The target was a DUF305 domain-containing protein from Kribbella, possibly a single domain of it: MAVGVLAAVLLAGCGDPDQKLRDNAAQTARTAASDVNTTRLVVEQLQAHRLWIQPARRMVDDAEKSLGTTADSFSTQQPSTEQSARLYEQVNSTLDDAVAAVTAVRIALGNSDLAAAERQLAALQLSGEDLDQVGELAK

The starting design was an 81-residue minibinder: EEEIEVEVDGNKVKFYIFKESEDTYIVAGLGKNLPPEKYEELREKAIEAVKKYFKEKYGTDVDLEVYMAEEGILQIIVRLL

Here is the predicted structure of the unmutated complex.
């Protein structure tokens, strides 16, 4: 009994590992959602003929790199409770889906294949919504 | 690979310059590090920076066609006069 209570008190009072993980999850979700939304908007602007392919490729390449760095950084967190382990797993799963969609767009644009990029719009929308959801759960 | 940098309230926004043809260039940047209420200022400063760049480098005035989207995506189509 005393050991479990002391561990909770220590975590709450001074660098609580679960609080750090929750703060990192919220920030990760916000950053990743921005990268996903940038990718979605780039594809939409290409469809509307309001953005040229060369800047689109650069913007998606940058979003992919930012997203990859964000995902790698979050993966180093170590949850200490069952609840934080579920959040950790959910954030990583959502990031994997986001990375897959953004990477697919980068590849499609590299091939000048707008139709392939357009097929990712639903996945990008879903990933953005899922990132918003996990960001709320982390609060 | 050519770049222009614009500063809004101490925040730097990088624009990349792409040659499309002999008389047409594309200048594009992403201002998502700025709050949306600063996007019009970014647009104005980017236009001025682009005009200055092409005047200094190519000695020419330009026609500009500007597209601003959500998340601060700004694209400027530059036609040399």
């Amino acid at each position: 009994m005393a050991v479990g209570v002391l561990a909770a008190v220590l975590l709450a009072g001074c660098g609580d590992p679960d609080q750090k993980l929750r703060d990192n999850a919220a920030q990760t979700a916000r950053t990743a959602a921005s990268d996903v939304n940038t990718t979605r908007l780039v594809v939409e602007q290409l469809q509307a003929h309001r953005l040229w392919i060369q800047p689109a490729r650069r913007m998606v390449d940058d979003a992919e790199k930012s997203l990859g760095t964000t995902a790698d950084s979050f993966s180093t967190q170590q949850p200490s409770t069952e609840q934080s382990a579920r959040l950790y797993e959910q954030v990583n799963s959502t990031l994997d889906d986001a990375v897959a969609a953004v990477t697919a767009v980068r590849i499609a644009l590299g091939n000048s294949d707008l139709a392939a990029a357009e097929r990712q719009l639903a996945a990008l929308q879903l990933s953005g919504e899922d990132l918003d959801q996990v960001g709320e759960l982390a609060k | 690979e050519e770049e222009i940098e614009v500063e809004v309230d101490g925040n730097k926004v990088k624009f990349y310059i792409f040659k499309e043809s002999e008389d047409t260039y594309i200048v594009a940047g992403l201002g998502k590090n700025l709050p949306p209420e600063k996007y019009e200022e970014l647009r104005e400063k980017a236009i001025e920076a682009v005009k200055k760049y092409f005047k200094e480098k190519y000695g020419t005035d330009v026609d500009l066609e500007v597209y601003m989207a959500e998340e601060g995506i700004l694209q400027i189509i530059v036609r040399l006069l």

The binder's strands and loops lay against the target's helical residues Ser34, Asp35, Thr38, Leu41, Gln45, Gln54, Pro55, Arg58 and Met59, and a target loop carrying Arg50, Leu51 and Trp52. Each binder mutant was made from, and compared with, the best design so far, called the baseline. All structures and outcomes here were computed, not measured.

## Mutant 1: Y67Q/E71N

Binder Tyr67 packed against target Arg50, and Glu71 against target Leu41. Predicted affinity was essentially unchanged, so the baseline stayed. Gln67 only grazed Arg50, while Asn71 kept the Leu41 contact. Neither the ring at 67 nor the charge at 71 appeared essential.

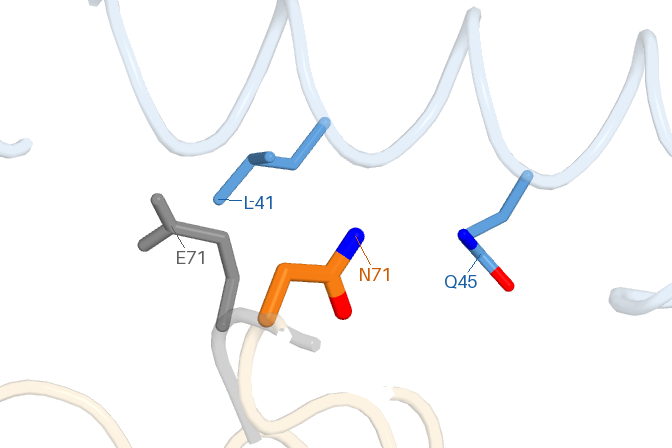
E71N near target Leu41 and Gln45, with the old binder laid onto the new pose (old side chain gray, new orange, target blue). The close-ups each come from a single predicted structure, whose polar contacts are dashed; the description keeps to bonds found in a majority of the models.

## Mutant 2: Y16F/L30E/E70M

Tyr16 hydrogen-bonded to and packed against target Arg58, while Leu30 touched target Thr38 and Glu70 target Leu41. The result was a predicted loss. Phe16 kept only the packing, Met70 had no lasting contact, and binder Glu1 lost its salt bridge to Arg58. Glu30 gained a hydrogen bond to Thr38, but placing a charge near the greasy Leu41 may have been costly.

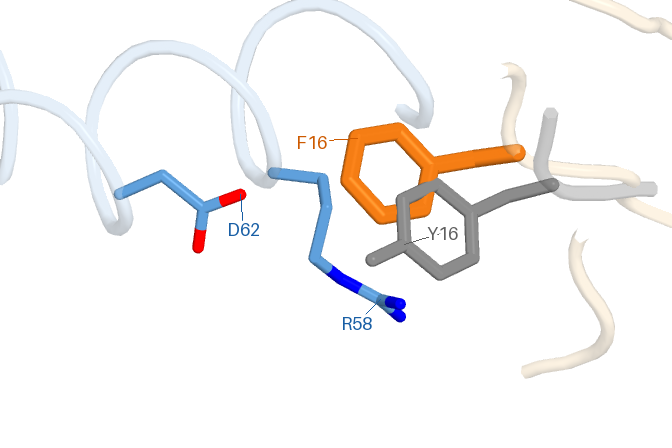
Y16F beside target Arg58 and Asp62.

## Mutant 3: F18V/E20T/Q75L

Phe18 rested on target Gln54 and Pro55, and Glu20 touched target Trp52 and hydrogen-bonded to Gln54. Gln75 packed against target Leu51 and hydrogen-bonded to the backbone of Arg50 and Trp52. Predicted affinity decreased sharply, and no reliable complex emerged. Leucine's side chain cannot form those backbone bonds, a plausible cause, although shortening the other two residues could also have hurt.

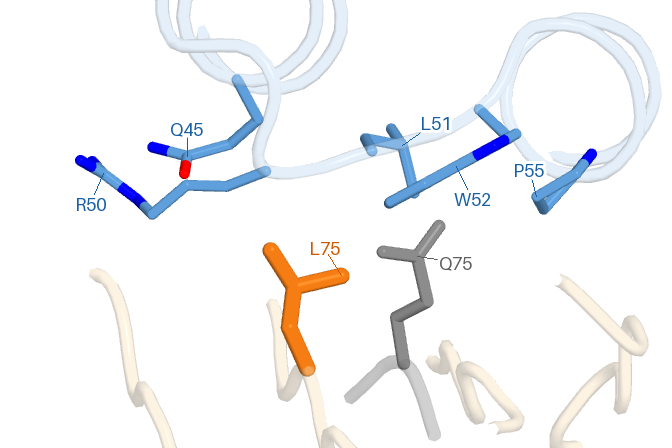
Q75L with target Gln45, Arg50, Leu51, Trp52 and Pro55.

## Mutant 4: I73H/Q75V

Ile73 sat against the target's hydrophobic Leu41, Val42 and Met59, near Gln75 and its bonds to the target loop. The pair was predicted to impair binding severely, leaving the binder's position uncertain. Histidine brought polarity to a greasy patch and valine removed the amide, so either could have been responsible.

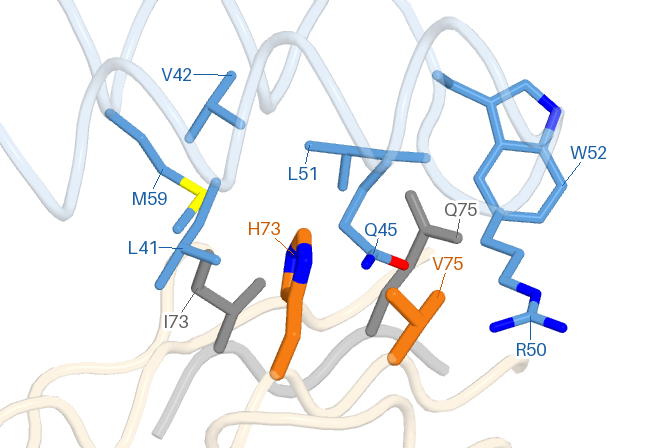
I73H/Q75V among target Leu41, Val42, Gln45, Arg50, Leu51, Trp52 and Met59.

## Mutant 5: A28L/E71L

Ala28, in the third strand, touched target Pro55, and Glu71 lay against target Leu41. A large predicted loss followed, without a dependable binding mode. Position 71 had already tolerated one change, which cast some suspicion on Leu28: it may have been too bulky for a space that suited a methyl group.

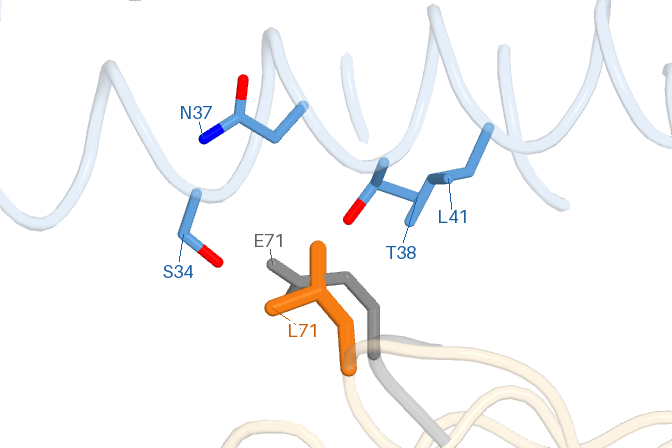
E71L near target Ser34, Asn37, Thr38 and Leu41.

## Mutant 6: E1M/A69K

Glu1 formed a salt bridge with target Arg58, and Ala69 touched target Gln45. Predicted affinity increased, and this mutant became the baseline. The binder shifted, with Met1 packing against Arg58 and Lys69 against target Arg50. Binder Glu3 took over the Arg58 bridge, though it also approached the like-charged target Asp62, and binder Lys14 paired with Asp62. These new pairings may have outweighed the packing lost at binder positions 20, 67 and 73.

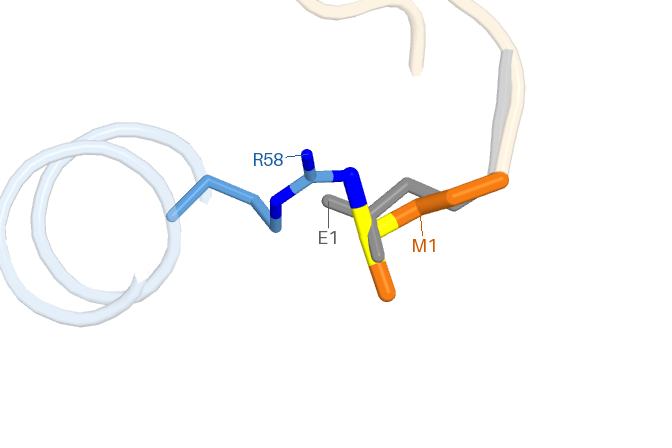
E1M beside target Arg58, with the old binder superimposed on the new pose.

## Mutant 7: F18Y/M68Y

Phe18 now packed against target Gln54, Pro55 and Arg58, whereas Met68 had no persistent target contact. These mutations were predicted to impair binding. Tyr18 retained only Gln54, and binder Glu20 lost its hydrogen bond to that residue. Tyr68 reached target Arg50, apparently without compensating.

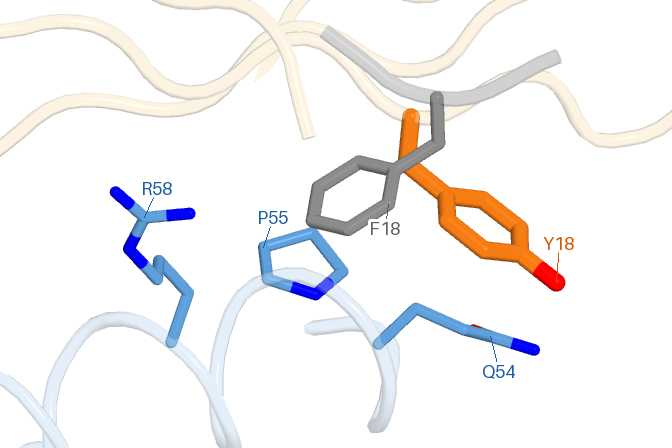
F18Y next to target Gln54, Pro55 and Arg58.

## Mutant 8: K32Y/Q75V

Lys32, in a loop, hydrogen-bonded to target Ser34 and formed a salt bridge with Asp35, while Gln75 held the target loop's backbone. Predicted affinity fell steeply, and the model could not place the binder with confidence. Tyrosine cannot make the salt bridge, nor valine the backbone bonds, so two polar anchors were probably lost together.

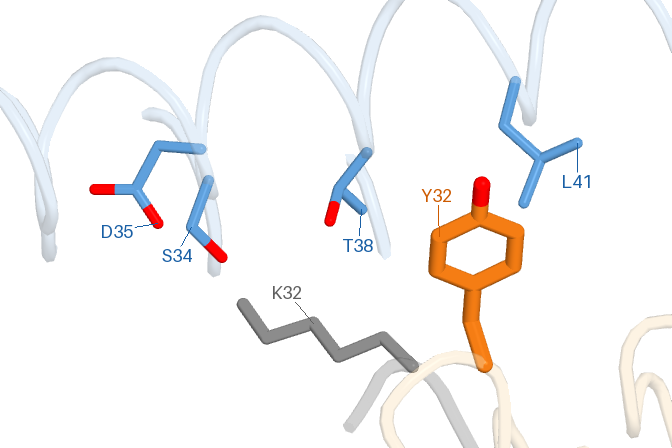
K32Y near target Ser34, Asp35, Thr38 and Leu41, with the mutant laid onto the earlier pose.

## Mutant 9: L30Y/K69S

In the shifted pose, Leu30 touched target Leu41 and Met59, and Lys69 lay against target Arg50. This combination gave a predicted gain and was carried forward. Tyr30 spanned target Thr38, Leu41 and Met59, binder Ile73 regained Leu41, and Ser69 just brushed target Gln45. The broad ring probably covered the hydrophobic patch better, though removing a positive charge from beside Arg50 may also have helped.

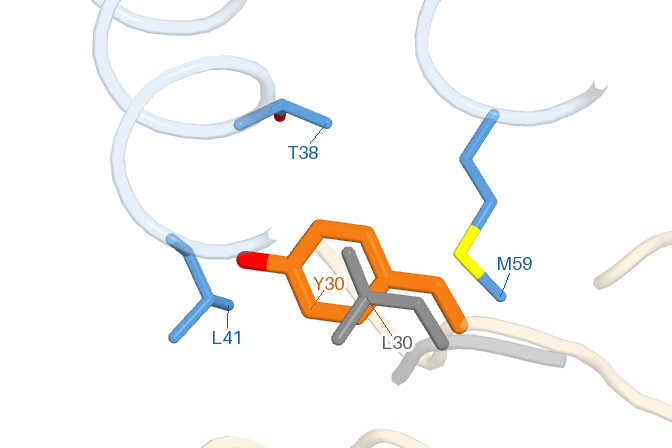
L30Y against target Thr38, Leu41 and Met59.

## Mutant 10: F18Y/M68Y

This pair was tried again on the new baseline, where Phe18 touched target Gln54 and Pro55 and Met68 still had no regular partner. This time the predicted loss was large. Tyr18 gave up Pro55, Tyr68 made no stable target contact, and binder Glu3 again approached target Asp62. These modest changes did not explain the size of the drop.

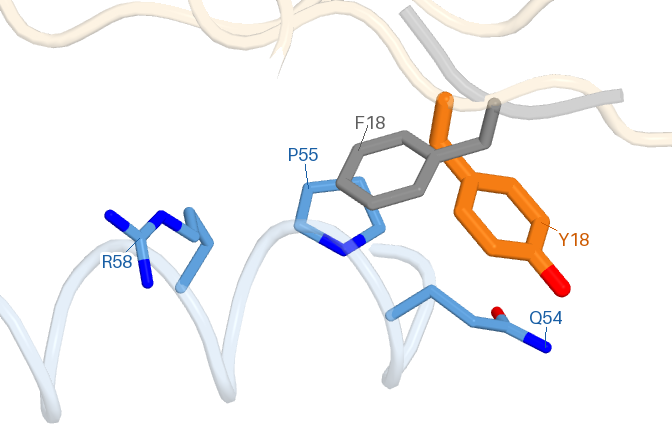
F18Y alongside target Gln54, Pro55 and Arg58.

## Mutant 11: A28K/S69A

Ala28 packed against target Pro55, and Ser69 lightly touched target Gln45. Predicted affinity decreased greatly, with no trustworthy arrangement of the two proteins. Alanine had occupied position 69 in the starting design, so Lys28 was the likelier culprit, bringing length and charge to a tight, nonpolar contact.

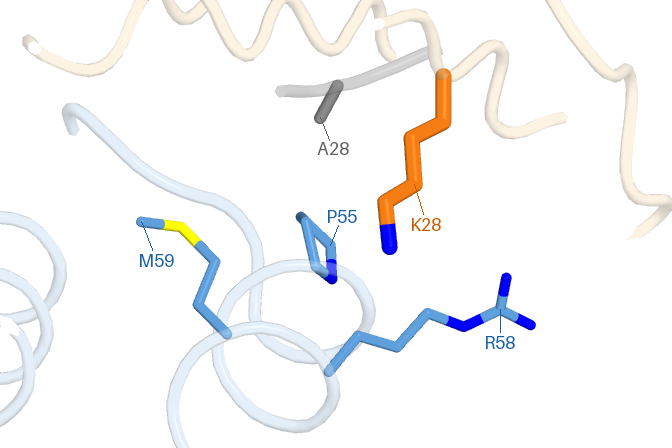
A28K near target Pro55, Arg58 and Met59.

## Mutant 12: E3K/A28V

Glu3 supplied the salt bridge to target Arg58, and Ala28 met target Pro55. The outcome was a predicted loss. Lys3 made no sustained contact, as might be expected of a positive charge facing arginine. Val28 still touched Pro55, but binder Ile73 and Gln75 lost packing against target Leu51 and Trp52, respectively. Charge reversal, extra bulk or both could have been to blame.

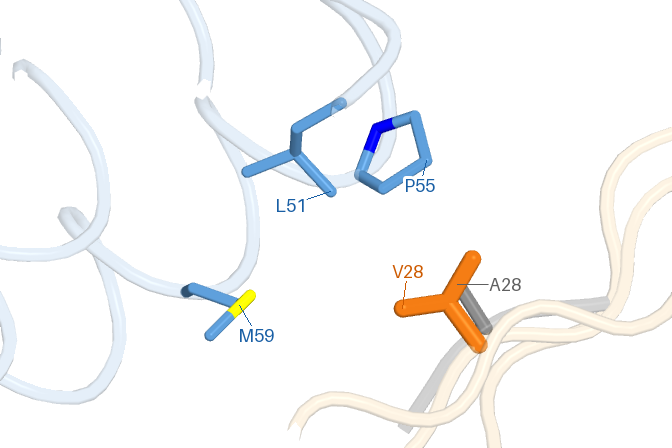
A28V among target Leu51, Pro55 and Met59.

## Mutant 13: I26A/Q75W

Ile26 and Gln75 both packed against target Trp52, and Gln75 also bonded to the loop backbone. Together the mutations were predicted to impair binding heavily, and no convincing complex formed in the model. Alanine probably left Trp52 less covered, while tryptophan was unlikely to fit where the slender amide had been.

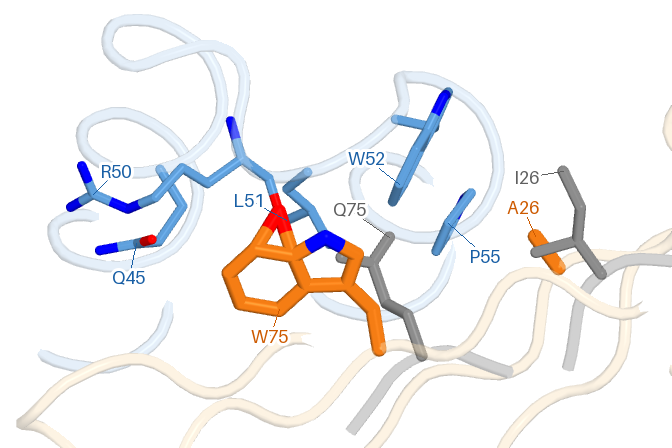
Q75W/I26A with target Gln45, Arg50, Leu51, Trp52 and Pro55.

## Mutant 14: I26Q/I73W

Ile26 touched target Trp52, and Ile73 lay against target Leu41 and Leu51. Predicted affinity decreased. Trp73 reached target Leu41, Val42, Gln45, Leu51 and Met59, but the binder moved: Gln26 merely skimmed target Arg50, and Ala28 left target Pro55. The large ring may have gained its contacts at the expense of the surrounding fit.

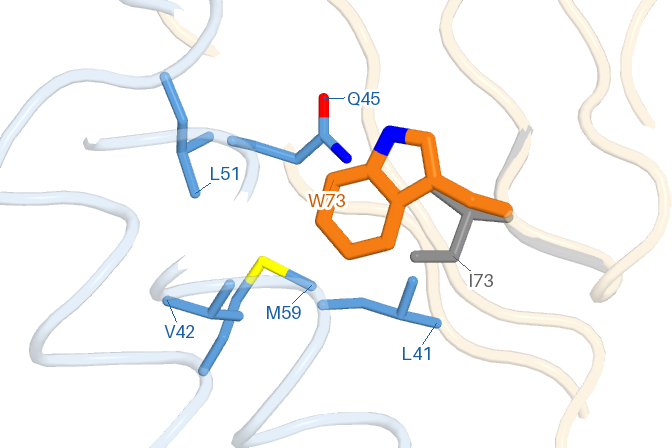
I73W amid target Leu41, Val42, Gln45, Leu51 and Met59, with the old binder overlaid on the new pose.

## Mutant 15: K14F/Q75H

Lys14 formed a salt bridge with target Asp62 but also sat near the positive Arg58, while Gln75 bonded to the backbone of target Arg50 and Trp52. A large predicted loss resulted, and the binding mode was unresolved. Histidine can hydrogen-bond, but perhaps not with glutamine's reach and geometry. Losing the Lys14 bridge may have contributed.

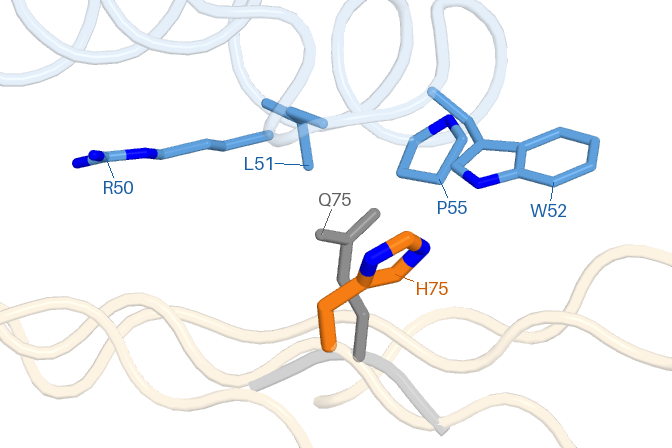
Q75H beside target Arg50, Leu51, Trp52 and Pro55.

## Mutant 16: Y16G/E40K/I77R

Tyr16 packed against target Arg58 and hydrogen-bonded to Asp62. Glu40, in the binder's helix, had no steady partner on the target, and Ile77 touched target Trp52. The trio was predicted to improve binding and became the baseline. Gly16 scarcely touched Arg58, but binder Phe18 now packed against it, and Ile26 and Ile73 picked up target Pro55 and Met59, respectively. Arg77 kept Trp52, and Lys40 stayed off the interface. Removing the tyrosine may have let the sheet settle, and arginine can interact favorably with an aromatic ring, but no mutation was tested alone.

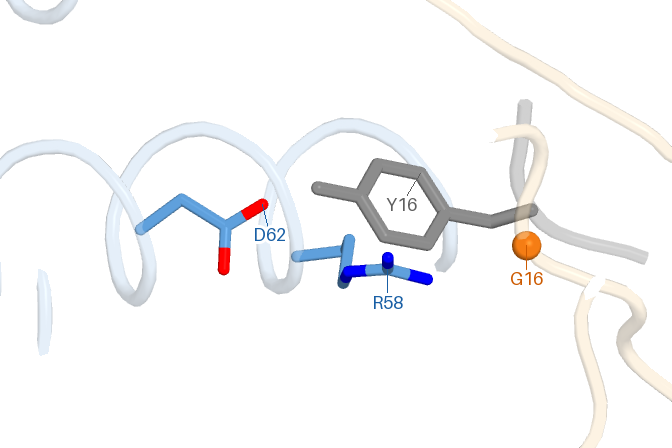
Y16G near target Arg58 and Asp62.

## Mutant 17: F18Y/K19A

Phe18 packed against target Gln54, Pro55 and Arg58, while Lys19 only brushed Gln54. Predicted affinity held about level, and the baseline was retained. Tyr18 kept Gln54 and Pro55, and Ala19 had no lasting contact. Tyrosine was thus tolerable here, hinting that the earlier F18Y losses arose from M68Y or from the different baselines.

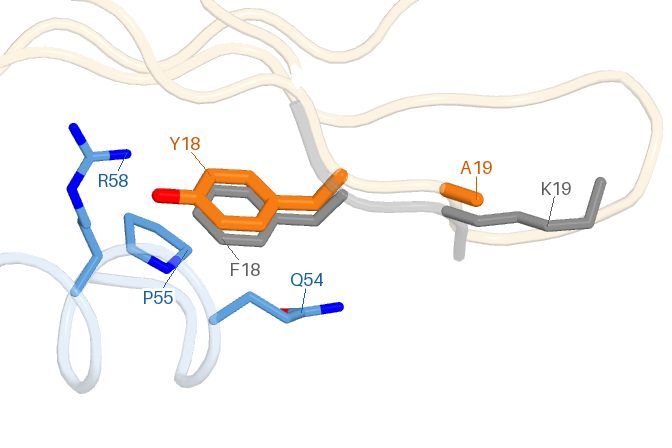
F18Y/K19A by target Gln54, Pro55 and Arg58.

## The final design

The best design was mutant 16, which differed from the start by E1M/Y16G/L30Y/E40K/A69S/I77R. Its interface was modelled with confidence, and its predicted affinity was far higher than the starting design's.

Its sequence was: MEEIEVEVDGNKVKFGIFKESEDTYIVAGYGKNLPPEKYKELREKAIEAVKKYFKEKYGTDVDLEVYMSEEGILQIRVRLL

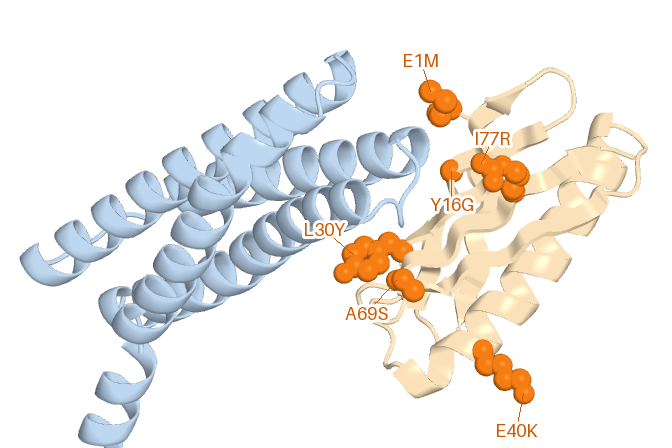
The final complex, with the target pale blue, the binder pale orange and the changed side chains as orange spheres.

## What the predictions favor

At the target's Arg50–Trp52 loop, the predictions favored glutamine at binder position 75 to bond with the backbone. Every mutant replacing it suffered a large predicted loss, though each carried other mutations too. Binder Ile26, Tyr67 and Arg77 completed the packing around Trp52.

On the target helices, the models preferred tyrosine at binder position 30 and isoleucine at 73 over Leu41 and Met59. Target Pro55 was best met by a small alanine at 28 and an aromatic ring at 18. At the edges, the favored design paired opposite charges: binder Glu3 with target Arg58, and binder Lys32 with target Asp35. Positions 16, 69 and 71 accepted substitution.

The predictions argued against enlarging Ala28, putting polar or oversized residues at 73, shrinking Ile26 or making it polar, reversing the charge at 3, and placing tyrosine at 68. Because mutations always came in combinations, these remained inferences, but close fit appeared to matter more than added contacts.